The starting design is a 67-residue minibinder that lays its first helix across a mostly helical surface of its target, a hemerythrin domain-containing protein from Simiduia. All structures here are computed models of the two proteins together, and every binding outcome is a prediction drawn from them.

Target: MSRCLAVTEFFVRDHDRLDCLLEAAYYADDIDRSQALFAAFRFGLERHMDWEEQLLFPLFEQKTGWIDVGPTAGMVAEHKQIRQLLAVMAQYDFPVHAPEAKKLQSILACHNSREERIVYPSIDDDCTEVEIKTLLAQLYDNLAVADDLYLVM

Starting design: SNLSPEERARIEFKAIANNFEFTAERLEFQGGDEELAERLRELVEKLREEITPEQTEEYFRLAARVN

A model of the two together, with the target as the first chain:
């Protein structure tokens, strides 16, 4: 009867949270605030990608049998690109205004959309209730509250 | 490009509110401190309301104490 959307909701909410951090960094009008907000964004995004690479994508590949021909191999390659862009952007006084920022935002928009349409729903549809609860428990155990919090002022 | 200080604060508070909502959901999932989870949800609602510059400073102080 009921459809489980728990994995989709968790990861989409994290996408939305990270989008908000990036927006806040974009409009910051002093160097220290811009740097702090970007650092929080980068930490959160890299954690998000680590969750996917270590827990979510392997589960997707197990359930579908799709490894080299599925979406996750390309998504891991995009994660590598994203990490490289984040490292370069961090060197600027206003990272979200760096030349690389437009490319980062373009990759993320397409990348996140494909995860939300394909990978996250597939996990909710194809995994058992126990598997989903186990995954969520692992995610919440690893969630670091203080590192994402904006404390600049 | 030319946001007021109040508009910039609202963008930042939205980001902070979303982060605190994640924490509240974690506490609810783990069966943890229900009182803290409820306080966090109340703070999230306040951060999402239109607020003054004076309230901005107070809410940053409250957000720091919750973590």
């Amino acid at each position: 009867m009921s459809r489980c959307l728990a994995v989709t909701e968790f990861f989409v909410r994290d996408h939305d949270r990270l989008d908000c951090l990036l927006e806040a960094a974009y409009y910051a009008d002093d160097i220290d605030r811009s740097q702090a907000l970007f650092a929080a964004f980068r930490f959160g995004l890299e954690r998000h990608m680590d969750w996917e690479e270590q827990l979510l994508f392997p589960l997707f590949e197990q359930k579908t049998g799709w490894i080299d021909v599925g979406p996750t191999a390309g998504m891991v390659a995009e994660h590598k690109q994203i990490r490289q862009l984040l490292a370069v952007m961090a060197q600027y006084d206003f990272p979200v205004h760096a030349p690389e920022a437009k490319k980062l935002q373009s990759i993320l928009a397409c990348h996140n959309s494909r995860e939300e349409r394909i990978v996250y729903p597939s996990i909710d549809d194809d995994c058992t209730e126990v598997e989903i609860k186990t995954l969520l428990a692992q995610l919440y155990d690893n969630l670091a509250v203080a590192d994402d919090l904006y404390l600049v002022m | 490009s030319n946001l007021s200080p109040e508009e910039r604060a609202r963008i930042e508070f939205k980001a902070i509110a979303n982060n605190f909502e994640f924490t509240a959901e974690r506490l609810e999932f783990q069966g943890g401190d229900e009182e803290l989870a409820e306080r966090l949800r109340e703070l999230v609602e306040k951060l999402r309301e239109e607020i003054t510059p004076e309230q901005t400073e107070e809410y940053f102080r409250l957000a720091a104490r919750v973590n």

At one end of the helix, binder R8 and E12 form salt bridges with target D29 and R33, while binder L3 and I11 rest on target Y27. In the middle, binder N18 and N19 meet target R17, and binder F22 lies against target F10, D14, R17 and L143. Farther along, binder E25 pairs with target R13, and binder R26 and F29 cover target Y140. Each variant is compared with the working design, the best so far, and mutations always refer to the binder.

Variant 1 combines R8->H and F22->W. R8 touches target Y27 and pairs with target D29, while F22 sits among target F10, D14, R17 and L143. Is this pair favorable for binding?

Result: No, it is predicted to be unfavorable. H8 hydrogen-bonds to the backbone of target Y27 but loses the salt bridge. W22 picks up target R13 and W51 and gives up target R17. Either the missing charge or the larger ring could be responsible.

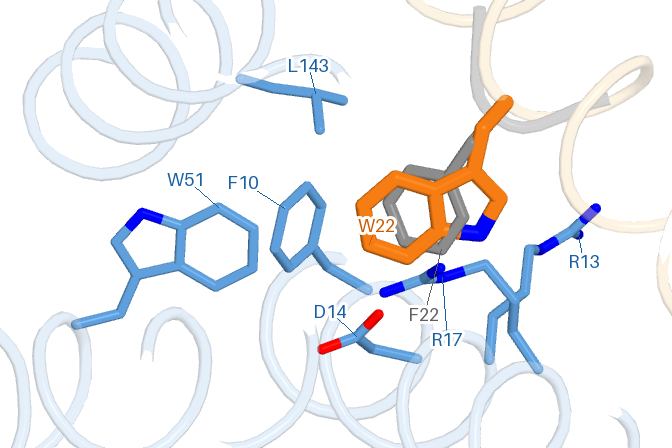
F22->W near target F10, R13, D14, R17, W51 and L143, with the old side chain gray, the new one orange and target residues blue. Throughout, dashed lines are the polar contacts of just the one model drawn; a bond that most other predictions lack is treated as absent in the text.

Variant 2 makes F20->A, at a ring that rests on target L149. Does this make a weaker binder?

Result: Yes, the models predict a weaker binder. A20 has no lasting contact with the target, although binder E25 gains a hydrogen bond to target Y140. A methyl group is probably too short to replace the ring's hydrophobic packing.

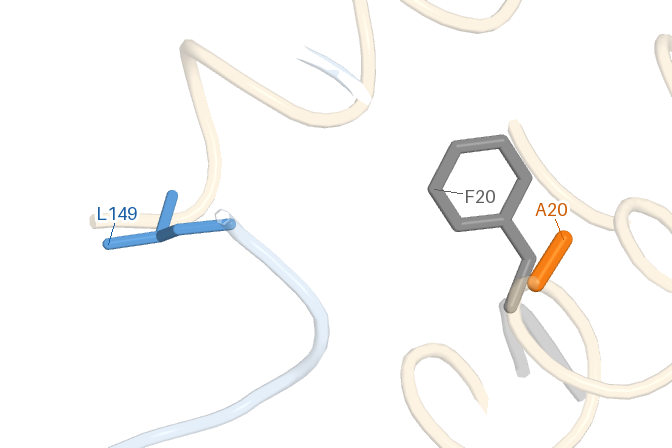
F20->A beside target L149.

Variant 3 makes E50->G in a binder loop that has no regular contact with the target. Is binding diminished?

Result: No, predicted binding is enhanced, and E50->G enters the working design. G50 also stays clear of the target, and binder N67 loses its contact with target L149. The contacts do not explain the gain, though glycine may let the loop adopt a more comfortable backbone shape.

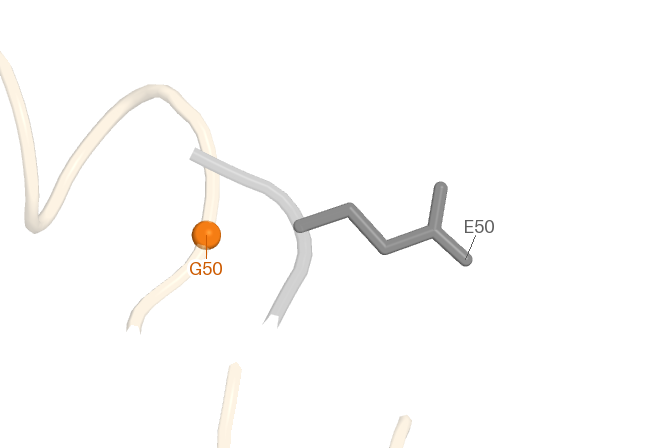
E50->G, with no target residue close enough to draw.

Variant 4 makes E57->A in the binder's third helix, again without a persistent target contact. Is the mutation favorable?

Result: No, it is computed to be unfavorable. A57 does not engage the target either, so the interface offers no explanation.

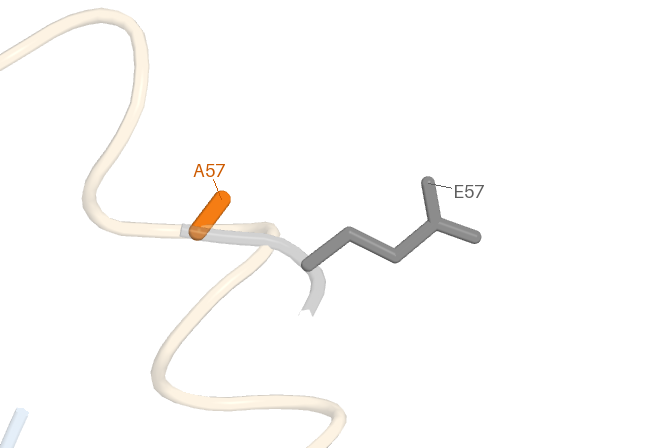
E57->A, with the old binder laid onto the new pose and no target residue near enough to draw.

Variant 5 combines E25->D and F60->R. E25 forms a salt bridge with target R13, and F60 grazes target M153. Do these mutations weaken the binder?

Result: Yes, it is expected to be weaker. D25 keeps the salt bridge and touches target Y140, while R60 makes no reliable contact and binder R8 loses packing against target D29. Putting a charge in place of an aromatic ring may be the cost, but the two mutations are not separated here.

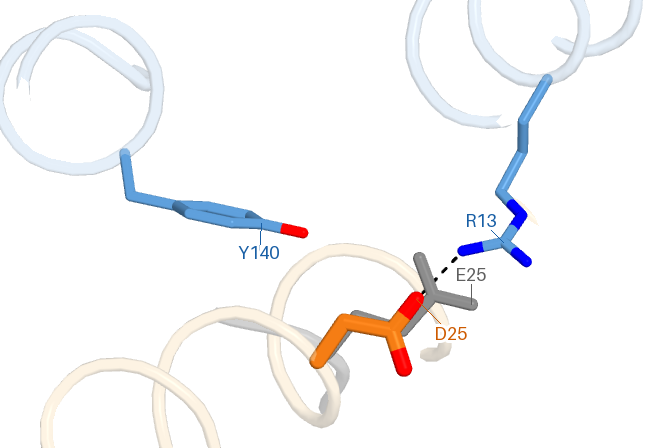
E25->D with target R13 and Y140.

Variant 6 combines R8->P and K14->R. R8 engages target Y27 and D29, and K14 lies against target C20. Is binding diminished?

Result: Yes, predicted binding is greatly diminished. R14 still meets target C20, but P8 keeps only target Y27, and binder L3 comes away from that tyrosine. Proline removes the salt bridge and lacks the backbone NH that a helix uses for hydrogen bonding. That makes it the likelier cause, though neither mutation is tested alone.

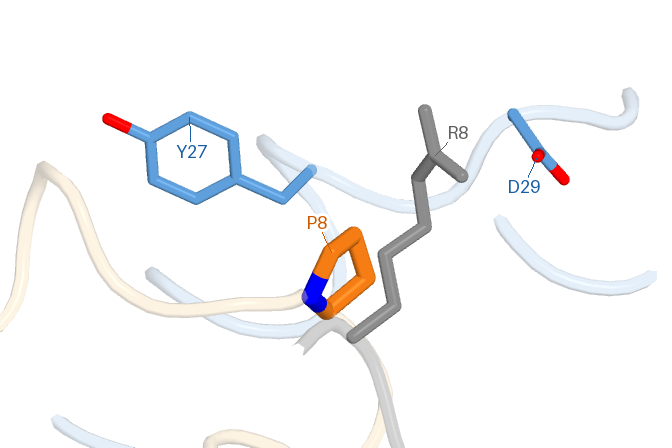
R8->P with target Y27 and D29.

Variant 7 combines S1->Y and I16->M. In the working design, S1 rests on target Y27 and I16 just brushes target M153. Is the pair favorable?

Result: No, it is modeled as unfavorable. Y1 only skims target Y27, and M16 has no settled contact. Neither longer side chain finds better packing, and either could account for the decline.

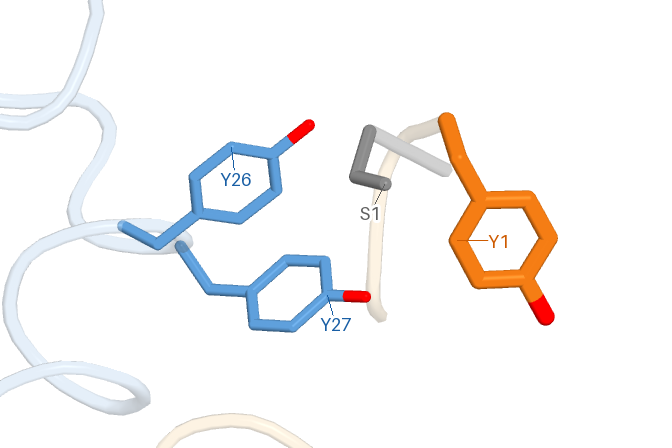
S1->Y near target Y26 and Y27.

Variant 8 makes N19->I, replacing an amide that lies against target R17 and hydrogen-bonds to it. Is the binder weaker?

Result: No, it is predicted to be about equivalent, and the working design keeps N19. I19 leaves target R17 and meets target L149. The new hydrophobic contact seems roughly to repay the lost hydrogen bond.

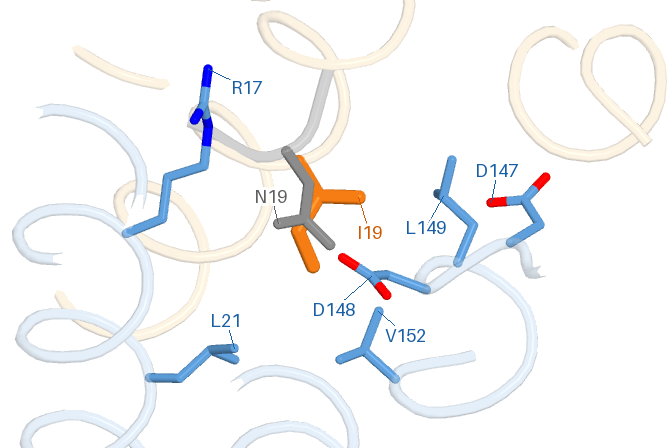
N19->I among target R17, L21, D148, L149 and V152.

Variant 9 combines S1->Y and E12->I. S1 touches target Y27, and E12 forms a salt bridge with target R33. Is binding diminished?

Result: Yes, computed binding is diminished. I12 reaches target L37 but cannot pair with the arginine, and Y1 again makes only glancing contact with target Y27. The lost salt bridge is a plausible cause, but so is the tyrosine, which variant 7 shares.

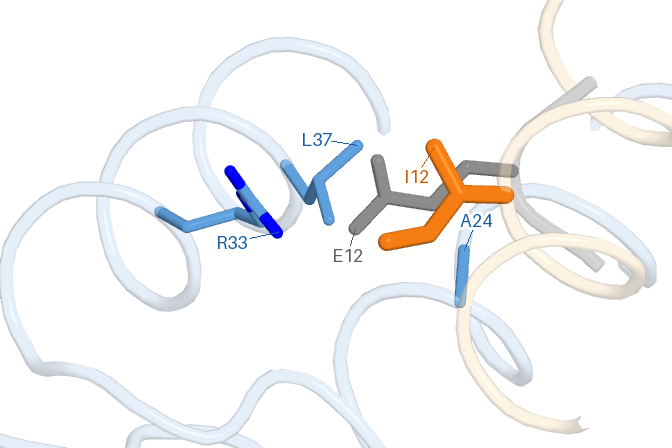
E12->I with target A24, R33 and L37.

Variant 10 makes I16->V, shortening the side chain that brushes target M153. Is this favorable?

Result: No, the prediction is unfavorable. V16 packs against target V152, and binder E21 gains contact with target R13. These additions do not explain the decline, and they show that a new contact need not mean a better design.

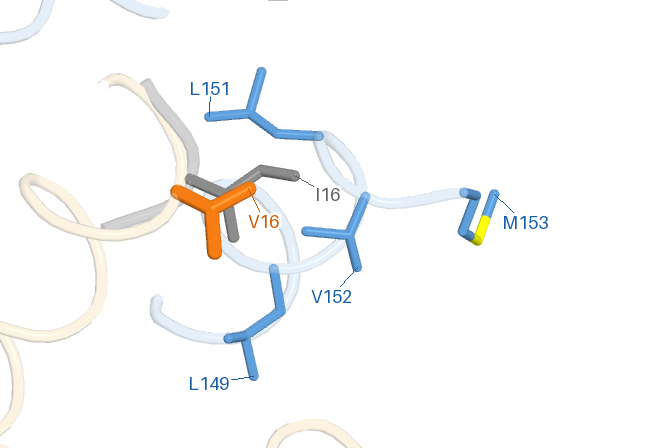
I16->V near target L149, L151, V152 and M153.

Variant 11 combines A15->L and E25->D. A15 sits against target C20 and L21, and E25 pairs with target R13. Does the combination make a weaker binder?

Result: No, it is expected to bind about as well, and neither mutation is adopted. The binder shifts on the target. L15 adds target V152 to its contacts, and D25 keeps its salt bridge while reaching target C4. Binder R8, however, loses packing against target Y27 and D29, so gains and losses may cancel.

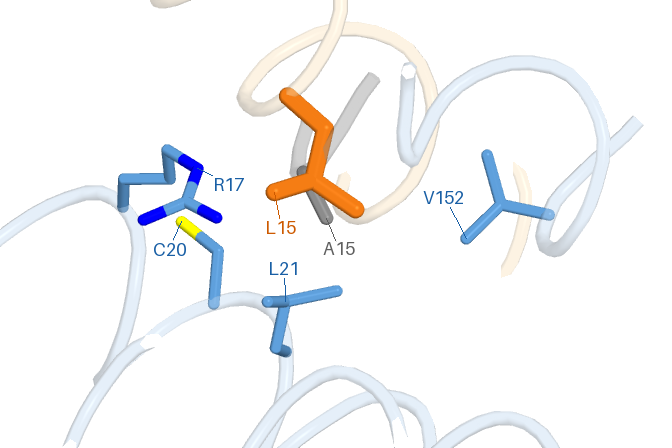
A15->L with target R17, C20, L21 and V152.

Variant 12 combines E21->D and Y59->F. E21 lightly touches target R13, while Y59, in the third helix, has no consistent target contact. Is binding diminished?

Result: Yes, modeled binding is diminished, even though D21 forms a salt bridge with target R13. F59 stays away from the target. The contacts leave this unexplained, but aspartate's lower helix propensity or the missing tyrosine hydroxyl could matter within the binder.

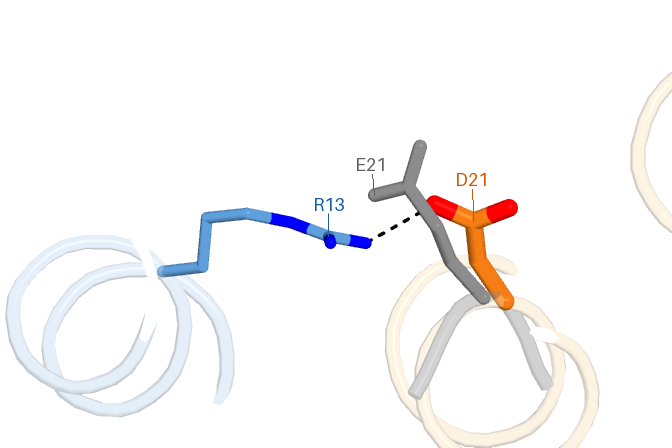
E21->D beside target R13.

Variant 13 makes A15->L alone, where the alanine meets target C20 and L21. Is it favorable?

Result: No, it is predicted to be unfavorable. L15 touches the same target residues as alanine. Binder K14 gains a salt bridge with target E23, but binder R8 loses its packing on target Y27, and binder Q30 its hydrogen bond to target D141. Leucine's bulk probably disturbs the seating of the helix, a cost that E25->D appears to offset in variant 11.

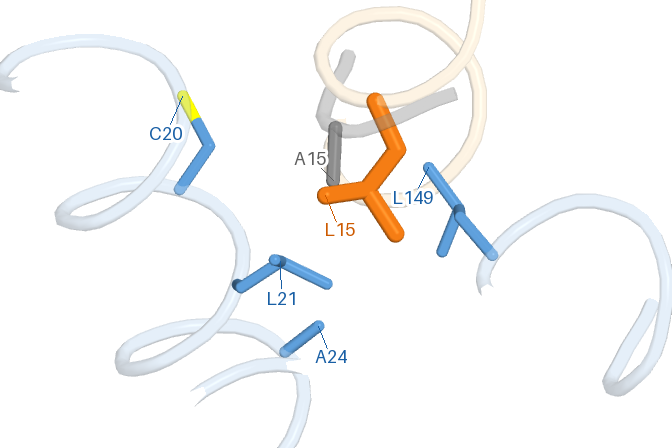
A15->L with target C20, L21, A24 and L149.

Variant 14 combines I16->L and D33->N. I16 grazes target M153, and D33 lies in a loop without sustained target contact. Is the binder weaker?

Result: No, it is computed to be roughly equivalent, and the working design stays as it is. L16 settles against target L151 and V152, while N33 remains off the interface. Leucine may be tolerated because it matches isoleucine in size, although the loop mutation could mask an effect.

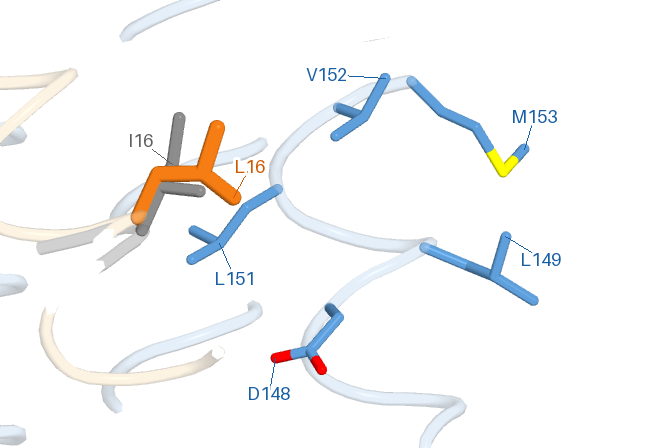
I16->L near target L149, L151, V152 and M153.

Variant 15 makes L3->I in the N-terminal loop, where the leucine leans on target Y27. Is binding diminished?

Result: No, predicted binding is essentially unchanged, and L3 is retained. I3 meets the same ring, suggesting that this contact accepts either branching pattern.

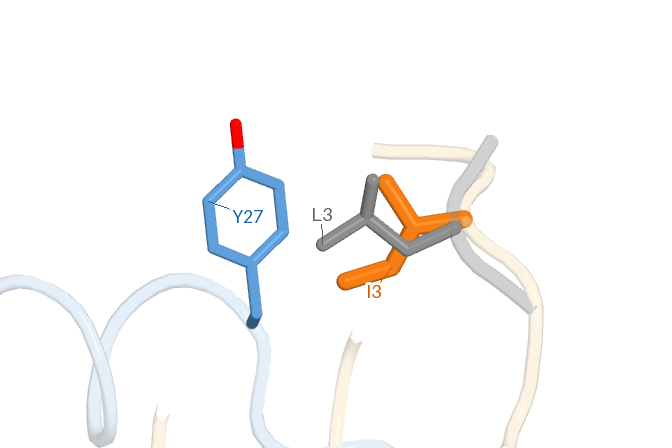
L3->I beside target Y27.

Variant 16 combines R8->W and R26->Q. R8 engages target Y27 and D29, while R26 lies along target Y140 and A144. Is the pair favorable?

Result: No, it is predicted to be highly unfavorable. The models give no trustworthy placement of the binder, so new contacts cannot be assigned. Removing an arginine from each end of the helix may loosen both ends at once, but the share of each is unknown.

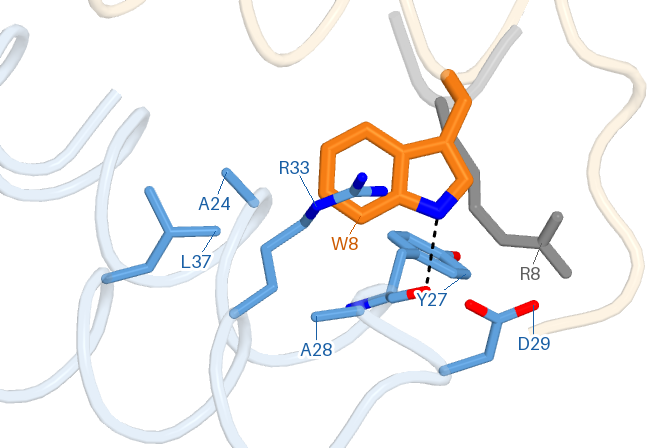
R8->W near target Y27, D29, R33 and L37.

Variant 17 makes R26->Y alone, at the arginine lying along target Y140 and A144. Does it make a weaker binder?

Result: Yes, a weaker binder is expected. Y26 meets target Y140, L143 and V145, and the binder moves on the surface. Binder T23 gains target V145, but binder F29 loses target L136. A rigid ring may fit here less readily than arginine's flexible chain.

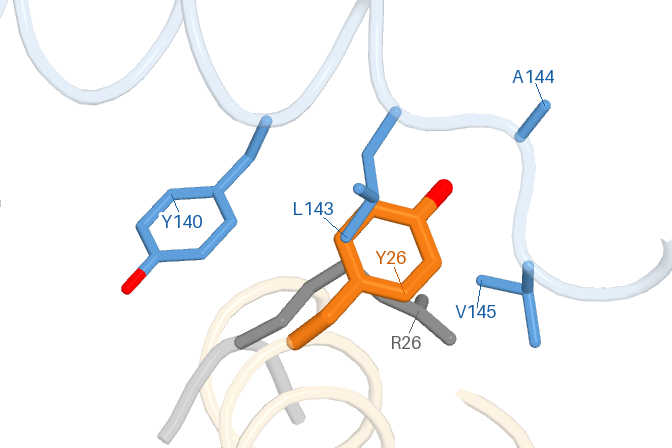
R26->Y with target Y140, L143, A144 and V145.

Variant 18 combines N19->I and T23->A. N19 hydrogen-bonds to target R17, and T23 makes slight contact with target D147. Is binding diminished?

Result: No, computed binding is enhanced, and both mutations join the working design. I19 now nestles among target R17, V145, D148 and L149, and A23 touches target V145. Binder I16 and F20 gain contact with target V152 and L149, respectively, although binder Q30 loses its hydrogen bond. Since N19->I alone is predicted to be neutral, T23->A makes the difference in this background. The smaller, nonpolar alanine probably lets this part of the target close around the isoleucine.

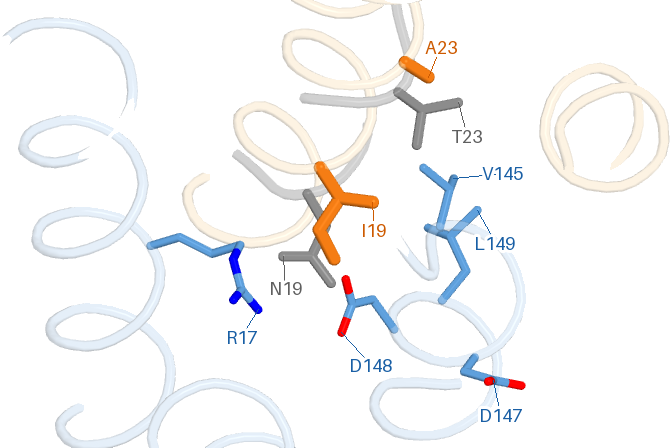
N19->I and T23->A with target R17, V145, D147, D148 and L149.

Variant 19 combines N18->L and E25->D. N18 touches target R13 and R17, while E25 pairs with target R13 and rests on target Y140. Is the pair favorable?

Result: Yes, it is predicted to be favorable, and both mutations are kept. L18 lies against target R13, D16 and R17, and D25 holds the salt bridge while releasing target Y140. Leucine suits a helix and can pack along the nonpolar stems of arginines, which may explain the gain. Neither mutation is tested alone, however, and E25->D has a different outcome with each partner.

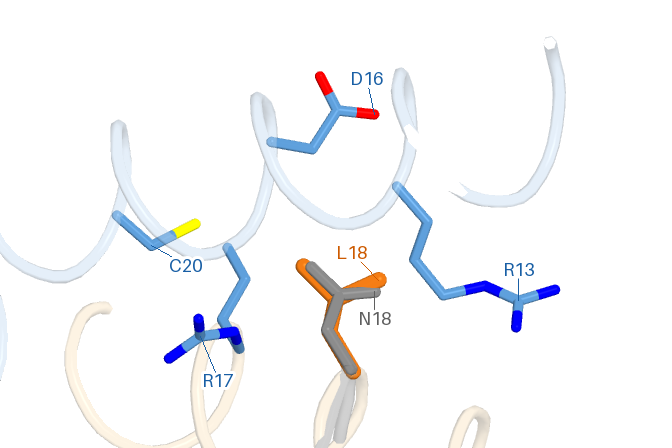
N18->L with target R13, D16, R17 and C20.

The best design overall is variant 19, which carries N18->L, N19->I, T23->A, E25->D and E50->G. It is predicted to bind far better than the starting design, and its interface is modeled with confidence.

Final design: SNLSPEERARIEFKAIALIFEFAADRLEFQGGDEELAERLRELVEKLREGITPEQTEEYFRLAARVN

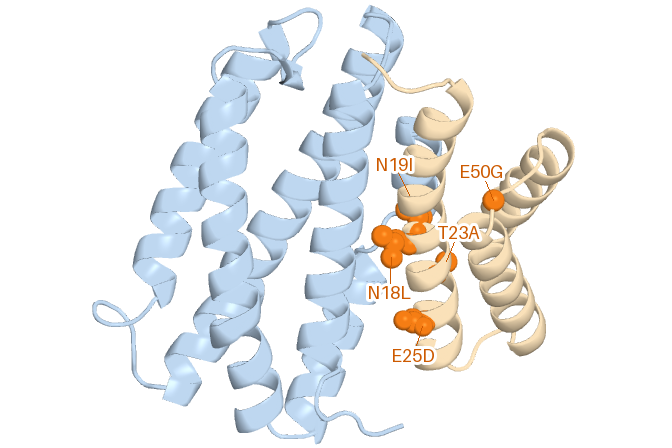
The whole final complex, with the target pale blue, the binder pale orange and the side chains that differ from the start as orange spheres.

For this target, the predictions favor a long helix with a nonpolar middle and salt bridges on either side. In the middle, they favor binder I19 together with a small A23 against the target's V145 to L149 stretch, flanked by I16 on target V152 and F20 on target L149. Binder L18 lies along the target R13 and R17 side chains, and binder F22 holds the site around target F10 and L143. Alanine is preferred to leucine at binder position 15, facing target L21.

Toward the N terminus, the favored design has binder R8 opposite target D29, binder E12 opposite target R33, and aliphatic side chains at binder positions 3 and 11 on target Y27. At the other end, it has an acid at binder position 25 for target R13, with binder R26 and F29 over target Y140. Away from the interface, the models prefer G50 and E57 in the binder, for reasons the contacts do not reveal.

The single mutations argue against shrinking binder I16 or F20, enlarging A15 on its own, or putting tyrosine at position 26. Every variant that replaces binder R8 or E12, or introduces Y1, also has poorer predicted binding, though always alongside a second mutation. An added contact or salt bridge does not guarantee a predicted gain, so each side chain is best judged together with its neighbors and the seating of the whole helix.